Scientist: The target is an endonuclease from Clostridioides difficile: MYFTYIIRCKDDSLYTGYTSNIVRRMNEHKLGINSKYTRAKGFEKLEVYFVTNTKSNAMKLEYYIKKLTRNKKLSIIKTQVYL

The starting nanobody, numbered sequentially like the target, is: QVQLVESGGGSVQAGGSLRLSCAASGYTSSIDSIAWFRQAPGKGDERVAVIRISSGSTNYADSVKGRFTISQDNAKNTVYLQMNSLKPEDTALYYCASTHKEFNVNAFLNWGQGTQVTVSS

Here is the predicted structure of the unmutated complex.
Amino acid sequence: MYFTYIIRCKDDSLYTGYTSNIVRRMNEHKLGINSKYTRAKGFEKLEVYFVTNTKSNAMKLEYYIKKLTRNKKLSIIKTQVYL
Amino acid sequence: QVQLVESGGGSVQAGGSLRLSCAASGYTSSIDSIAWFRQAPGKGDERVAVIRISSGSTNYADSVKGRFTISQDNAKNTVYLQMNSLKPEDTALYYCASTHKEFNVNAFLNWGQGTQVTVSS
């Protein structure tokens, strides 16, 4: 089981990643370890995550989301409450 | 990528009807489902209807059951929302969104900018 996620940083930027363990990965972001992005920008919160059945699907979804504009990423975040 | 463009919004009196269109372009073979959402001023977004493109299977929010019908024309890559018996509380920005086959997730990952529907009493 794999996860694709969007986090918000303290500078209000959005970061997309994937992981096999969402709890461990969020703790790493909070501590600024194993991520140059959140070490530099600070972790604020987990905005949304998706569960995928394979690592490949998590990576494909991460790549797709990373290429979206900020407004489209914000739209992903606001619409997940309806699932 | 997929682009979604809504049309057919406008102003109508209570009891009236409108038909919205959601035209899809680009890599449309990747689309699994299309849904209509609405956002009213001061309220959160609501999913009003969804259609799975491969099967034609549909689902509706309780607030619109019996009044709204979602349908598809695959030759035109277009999904419709027929809205009948409109009420002032149906006033909202309506937008369509799509899910995509290649990720194997139940998530809306693309949407249009929307079309305004205003229902006056």

Colleague: Every structure and binding outcome here is computed, not measured.

Scientist: Do p.Phe103Leu, p.Asn106Phe and p.Leu109Ile together make this binder stickier?

Colleague: No, it is predicted to be less sticky. In the binder's CDR3 loop, Phe103 originally packs against target Lys60, Leu61 and Tyr64, Leu109 against Leu61, Tyr64 and Ile76, and Asn106 grazes Leu83. The mutant has no reliable pose, so no single edit can be blamed.

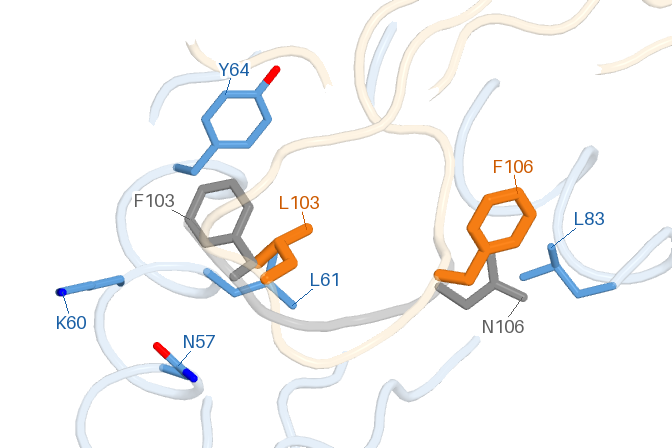
Edits p.Phe103Leu and p.Asn106Phe overlaid on the earlier pose, old side chains gray and new orange, with target Lys60, Leu61, Tyr64 and Leu83 in blue. Dashes in these pictures mark polar contacts in a single prediction; the description keeps to bonds found in a majority of the models.

Scientist: Is p.Thr99Ser likely to gain or lose affinity?

Colleague: Likely to lose it, and the pose becomes uncertain. This removes a methyl from CDR3, but Thr99 has no steady target contact, so contacts don't explain the loss.

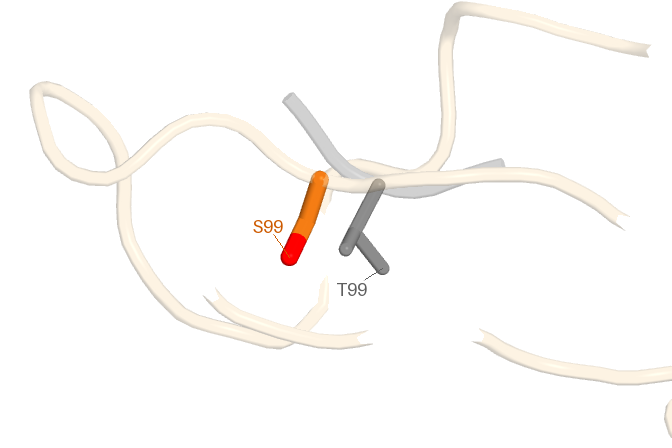
Edit p.Thr99Ser, with no target residue close enough to draw.

Scientist: p.Glu102Phe, p.Ala107Pro and p.Phe108Gly: keep or toss?

Colleague: Toss; predicted binding worsens. Glu102 only brushes target Asn57, while Ala107 rests on target Phe50 and Phe108 on Leu83. No dependable pose remains. Glycine gives up the ring and proline constrains the backbone, and either could contribute.

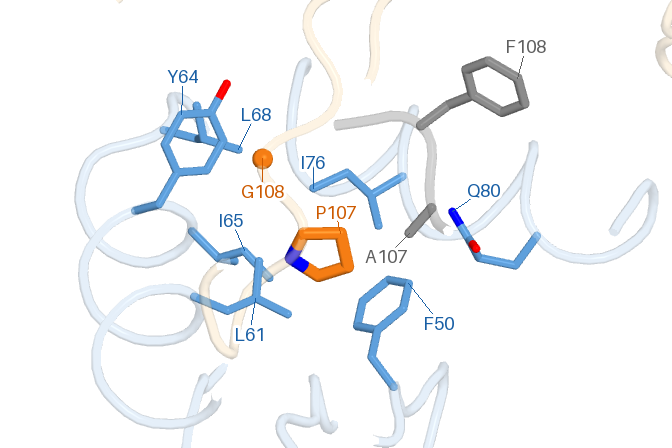
Edits p.Phe108Gly and p.Ala107Pro overlaid on the earlier pose, near target Phe50, Ile76 and Gln80.

Scientist: Is p.Asn106Thr likely to hurt the interaction?

Colleague: No, it should help greatly, and this mutant becomes the baseline. Both side chains just graze target Leu83. Elsewhere, binder Phe103, Asn104 and Phe108 gain packing on target Asn57, Asn53 and Tyr82 respectively, while binder Leu109 loses target Leu61 and a backbone hydrogen bond with Tyr64. Threonine, branched close to the backbone, may favor a better-fitting loop shape.

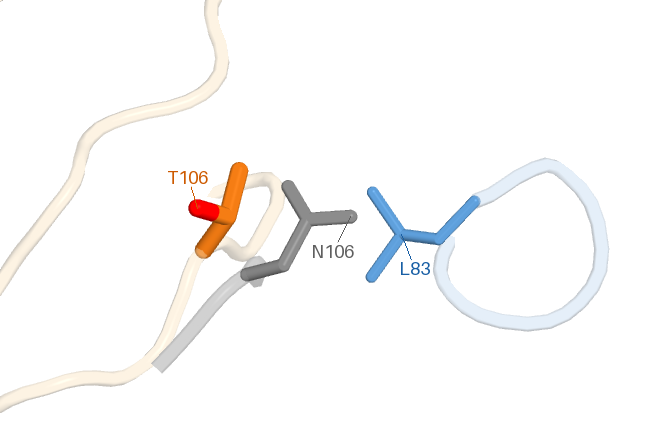
Edit p.Asn106Thr beside target Leu83.

Scientist: Can a mutant with p.Thr99Ser, p.Glu102Asp and p.Ala107Val out-bind that baseline?

Colleague: No, it is predicted to fall far short, with no settled pose. In the baseline, Thr99 skims target Leu83, Glu102 makes no lasting contact, and Ala107 sits against target Phe50. Valine might crowd that spot, but the edits aren't separated here.

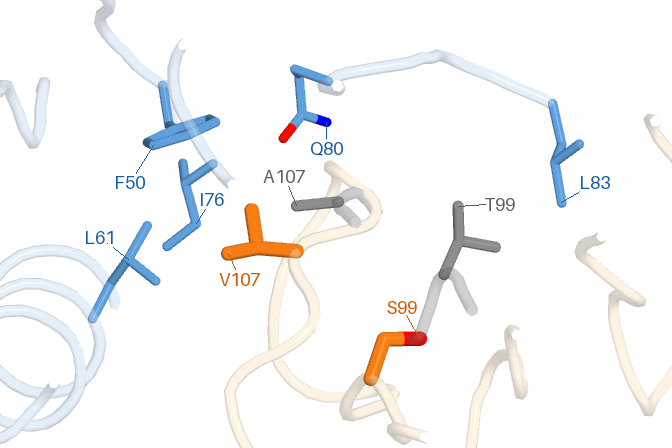
Edits p.Ala107Val and p.Thr99Ser, with target Phe50, Ile76 and Leu83.

Scientist: Do p.Thr99Tyr, p.Phe103Asp and p.Asn104Thr make it stickier?

Colleague: No, far less sticky in the prediction, and its placement is unclear. Aspartate puts a charge where Phe103 covers target Asn57, Lys60, Leu61 and Tyr64, a plausible cost. But the mutant also replaces Asn104, which hydrogen-bonds to target Asn53, and adds bulk at position 99 near target Leu83.

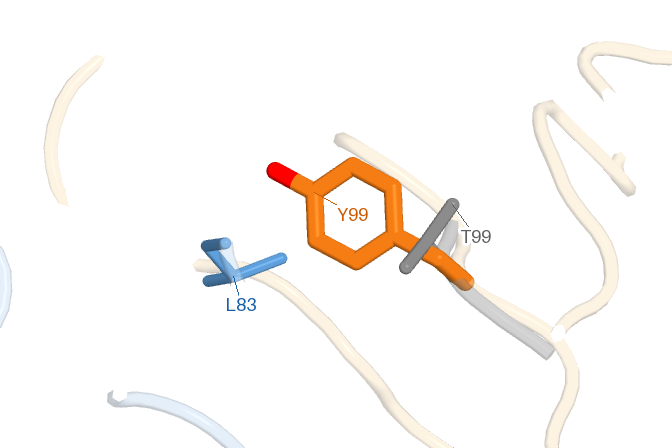
Edit p.Thr99Tyr overlaid on the earlier pose, near target Leu83.

Scientist: Would p.Val105Tyr gain or lose affinity?

Colleague: It is expected to lose a great deal. Val105, in CDR3, nestles against target Phe50, Thr52 and Leu61. Tyrosine yields no trustworthy pose, which suggests that this largely hydrophobic spot suits a compact side chain.

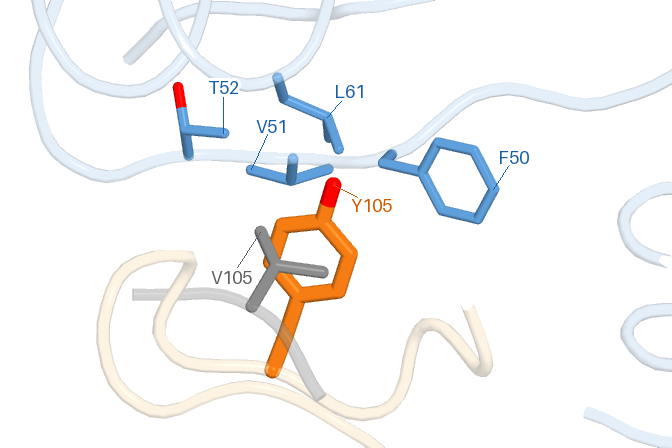
Edit p.Val105Tyr, with target Phe50, Val51, Thr52 and Leu61.

Scientist: Keep or toss p.Arg52Asp?

Colleague: Toss; modelled binding worsens sharply and the pose is unresolved. Binder Arg52, in CDR2, has no consistent target contact to explain this. Reversing its charge might disturb the nanobody's own loops.

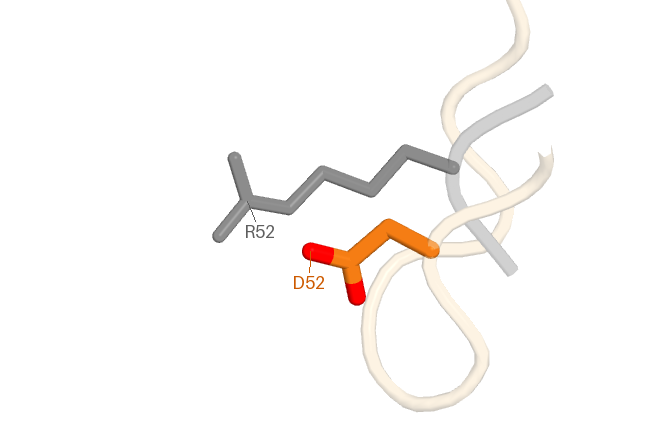
Edit p.Arg52Asp, with no target residue near enough to show.

Scientist: Could you tell me whether p.Thr99Ser, p.Phe108Tyr and p.Asn110Ser together hurt the interaction?

Colleague: They should actually help, so all three join p.Asn106Thr in the baseline. Tyr108 keeps phenylalanine's packing on target Thr79 and Leu83 and its backbone hydrogen bond with Gln80, but lets go of Tyr82. Position 99 still grazes target Leu83, and position 110 still has no steady partner. Binder framework residue Tyr95 now meets target Thr79, and binder Thr106 gains a backbone hydrogen bond with target Gln80. No edit earns the credit individually, and p.Thr99Ser alone was unfavorable in the starting design.

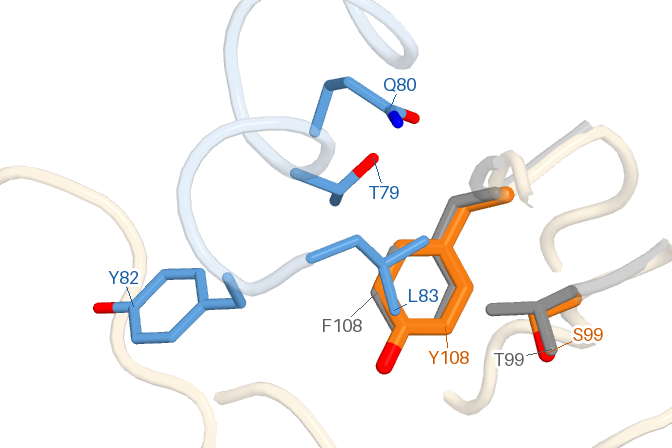
Edits p.Phe108Tyr and p.Thr99Ser, with target Thr79, Gln80, Tyr82 and Leu83.

Scientist: Can p.Asn104Glu, p.Ala107Trp and p.Tyr108Gln beat the new baseline?

Colleague: No, the mutant is computed to fall well short, without a credible pose. Asn104 hydrogen-bonds to the backbone of target Asn53, Ala107 touches target Phe50, and Tyr108 lies across target Thr79 and Leu83. The added charge, added bulk and lost ring at those respective sites could each matter.

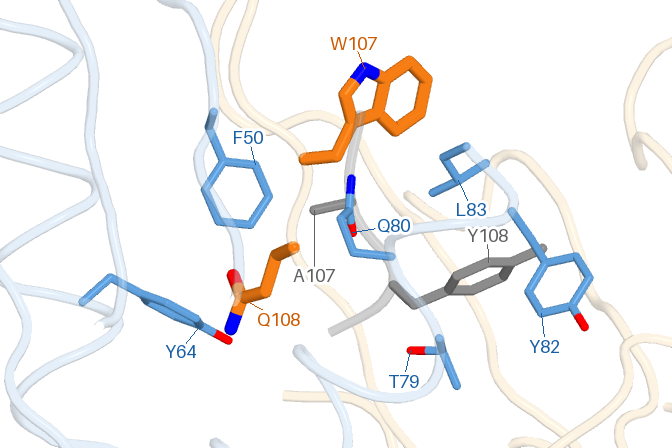
Edits p.Tyr108Gln and p.Ala107Trp overlaid on the earlier pose, near target Phe50, Thr79 and Leu83.

Scientist: Does p.Leu109Trp make the binder stickier?

Colleague: No, it is predicted to be much less sticky. Leu109 leans on target Tyr64, whereas the tryptophan mutant finds no convincing pose. The larger, rigid ring system may not fit there.

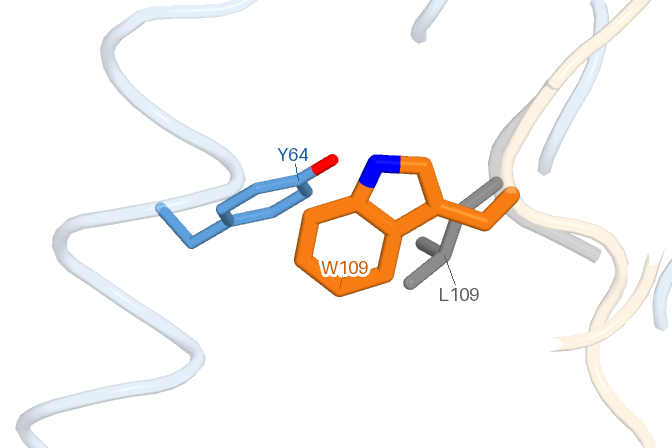
Edit p.Leu109Trp overlaid on the earlier pose, beside target Tyr64.

Scientist: Is p.Tyr108His likely to gain or lose affinity?

Colleague: Likely to lose a lot. Histidine retains tyrosine's contacts with target Thr79, Gln80 and Leu83, and even adds packing on Tyr82 and a hydrogen bond to the Thr79 backbone. Binder Tyr95, however, loses target Thr79. The contacts hardly explain so large a drop; perhaps a smaller, more polar ring covers this surface less well.

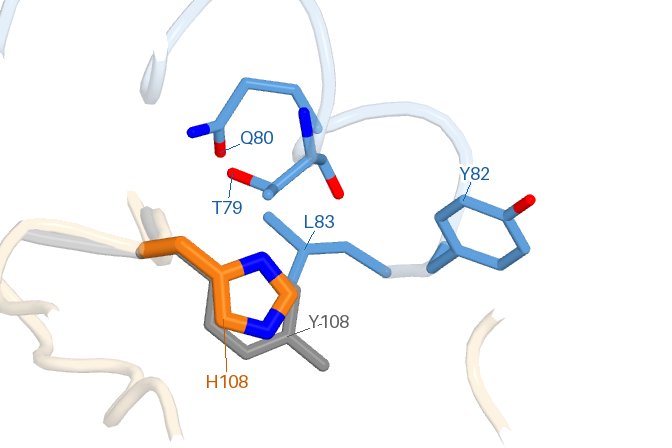
Edit p.Tyr108His, with target Thr79, Gln80, Tyr82 and Leu83.

Scientist: And p.Ala107Val by itself: keep or toss?

Colleague: Toss; predicted binding is far worse. Valine keeps alanine's contact with target Phe50 and reaches Ile76, but the pose shifts. In the framework, binder Phe37 loses target Tyr82. Binder Asp45 trades its packing on target Lys78 and hydrogen bond with Tyr82 for hydrogen bonds with Ser75 and Lys78, and binder Arg47 picks up target Thr79. The extra methyls seem to push the nanobody out of position.

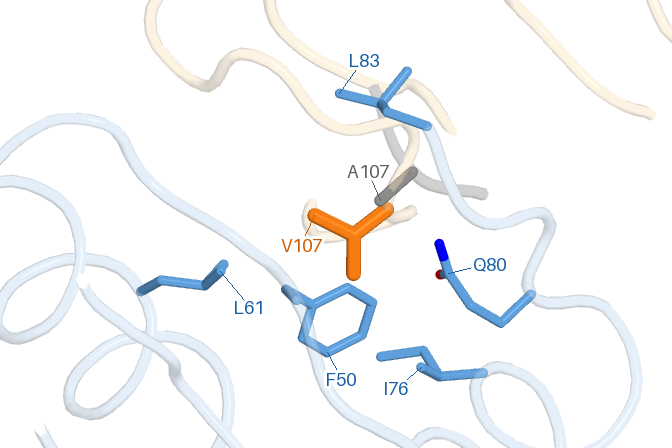
Edit p.Ala107Val, with target Phe50, Leu61 and Ile76.

Scientist: Would p.Val105Gln hurt the interaction?

Colleague: Yes, it likely hurts badly. Val105 packs against target Phe50 in this baseline, and glutamine leaves the pose in doubt. Like tyrosine, it is longer and carries a polar group, so the site probably prefers something small and nonpolar.

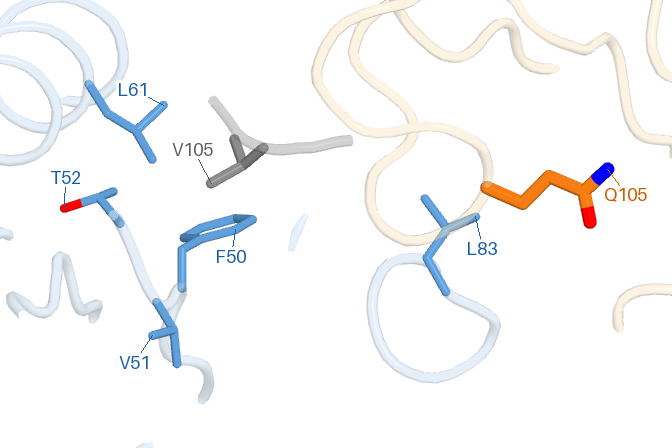
Edit p.Val105Gln overlaid on the earlier pose, near target Phe50, Thr52 and Leu61.

Scientist: Can p.Leu109Ile alone out-bind the baseline?

Colleague: No, it is expected to fall far short. Leucine packs on target Tyr64, while isoleucine only skims it. Binder Tyr95 also loses target Thr79, and the hydrogen bonds from binder Asn104 and Thr106 to target Asn53 and Gln80 disappear. These side chains are the same size, so the branching position probably matters.

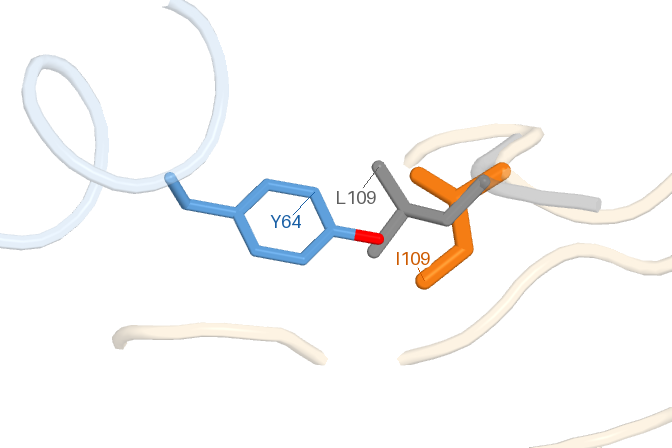
Edit p.Leu109Ile beside target Tyr64.

Scientist: Do p.Asn104Ser, p.Tyr108Lys and p.Leu109Phe make it stickier?

Colleague: No, much less sticky by prediction, with no clear pose. They alter the residues that meet target Asn53, the Thr79 and Leu83 surface, and Tyr64, respectively. Shortening the first, charging the second or enlarging the third could be responsible.

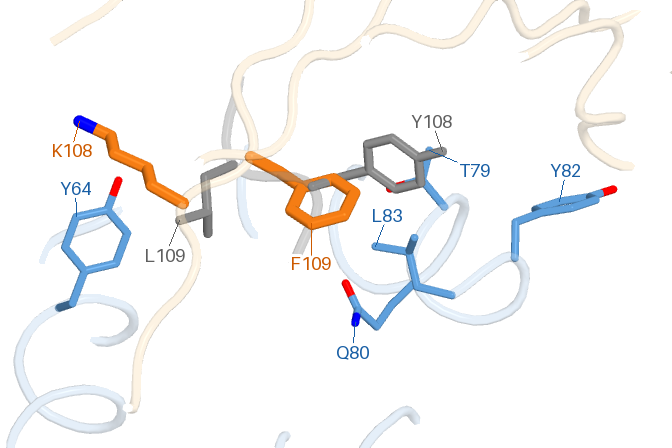
Edits p.Tyr108Lys and p.Leu109Phe overlaid on the earlier pose, near target Tyr64, Thr79 and Leu83.

Scientist: Should p.Tyr108Leu gain or lose affinity?

Colleague: It is predicted to lose heavily. Leucine preserves the packing on target Thr79 and Leu83 and the backbone bond with Gln80. Yet binder Tyr95 parts from target Thr79, and binder Asn104 and Thr106 lose their hydrogen bonds to target Asn53 and Gln80. Taken with histidine, this suggests that a large aromatic ring helps position its neighbors.

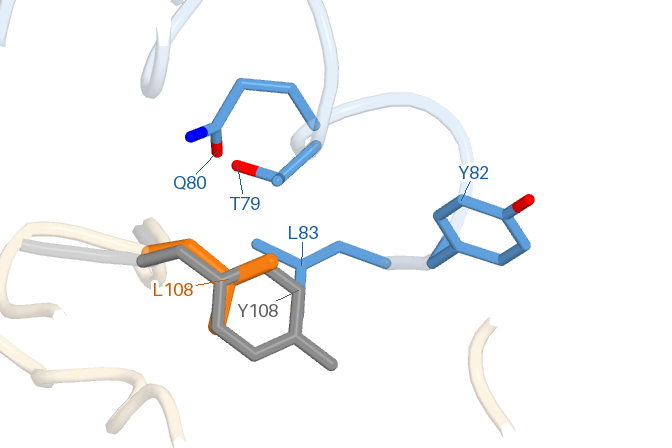
Edit p.Tyr108Leu, with target Thr79, Gln80, Tyr82 and Leu83.

Scientist: Keep or toss p.Ser99Asp?

Colleague: Toss; computed binding drops steeply. Serine brushes target Leu83, while aspartate makes no steady contact. Binder Val105 regains target Thr52, and binder Leu109 regains target Leu61 and its backbone bond with Tyr64. But binder Tyr95 and Phe103 lose target Thr79 and Asn57, and binder Asn104 loses its bond to the target Asn53 backbone. A charge at the base of CDR3 may reshape the loop.

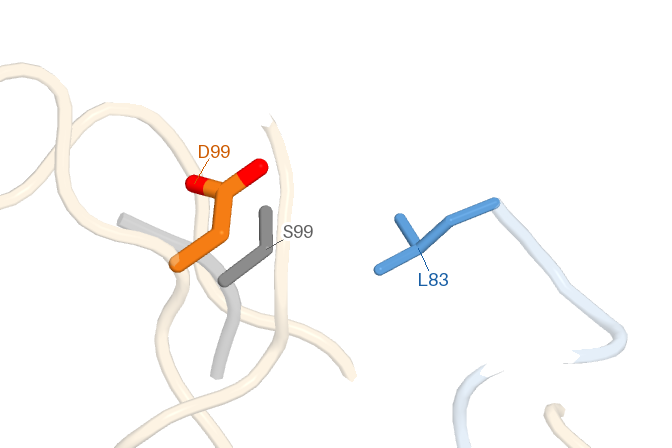
Edit p.Ser99Asp near target Leu83.

Scientist: Which design comes out best overall?

Colleague: The one carrying p.Thr99Ser, p.Asn106Thr, p.Phe108Tyr and p.Asn110Ser. It is predicted to bind far better than the start, with moderate confidence in the modelled interface: QVQLVESGGGSVQAGGSLRLSCAASGYTSSIDSIAWFRQAPGKGDERVAVIRISSGSTNYADSVKGRFTISQDNAKNTVYLQMNSLKPEDTALYYCASSHKEFNVTAYLSWGQGTQVTVSS

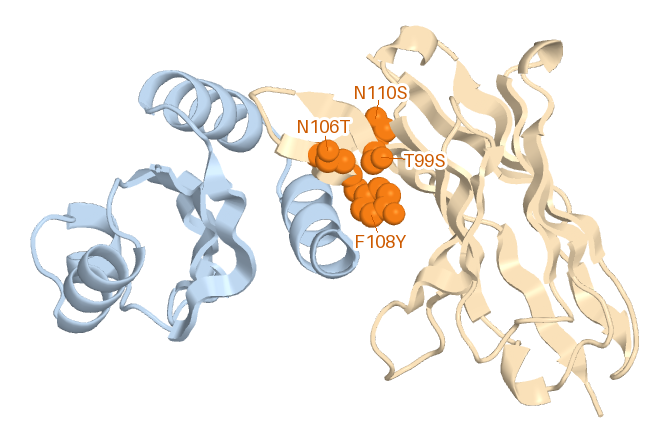
The final complex, target pale blue and binder pale orange, with side chains that differ from the start as orange spheres.

Scientist: What does this target want from a binder?

Colleague: The predictions favor a closely fitted, mostly hydrophobic CDR3. That means compact, nonpolar Val105 and Ala107 against target Phe50, leucine at 109 against target Tyr64, and a large aromatic ring at 108 over target Thr79 and Leu83. Threonine at 106 gives the clearest individual gain, and ends up touching target Leu83 and hydrogen-bonding through its backbone to Gln80. Phe103 covers target Asn57, Lys60, Leu61 and Tyr64, and Asn104 bonds to target Asn53, though neither was changed alone.

The framework contributes too, through residues that were never varied. Binder Phe37, Asp45, Arg47 and Tyr95 meet the target's Lys78 to Tyr82 stretch, and binder Trp111 lies on target Lys72, Ser75 and Ile76.

The predictions argue against extra bulk at binder positions 105, 107 and 109, isoleucine at 109, histidine or leucine at 108, and aspartate at 52 or 99. They favor preserving the fit of the whole loop over adding a contact at one residue.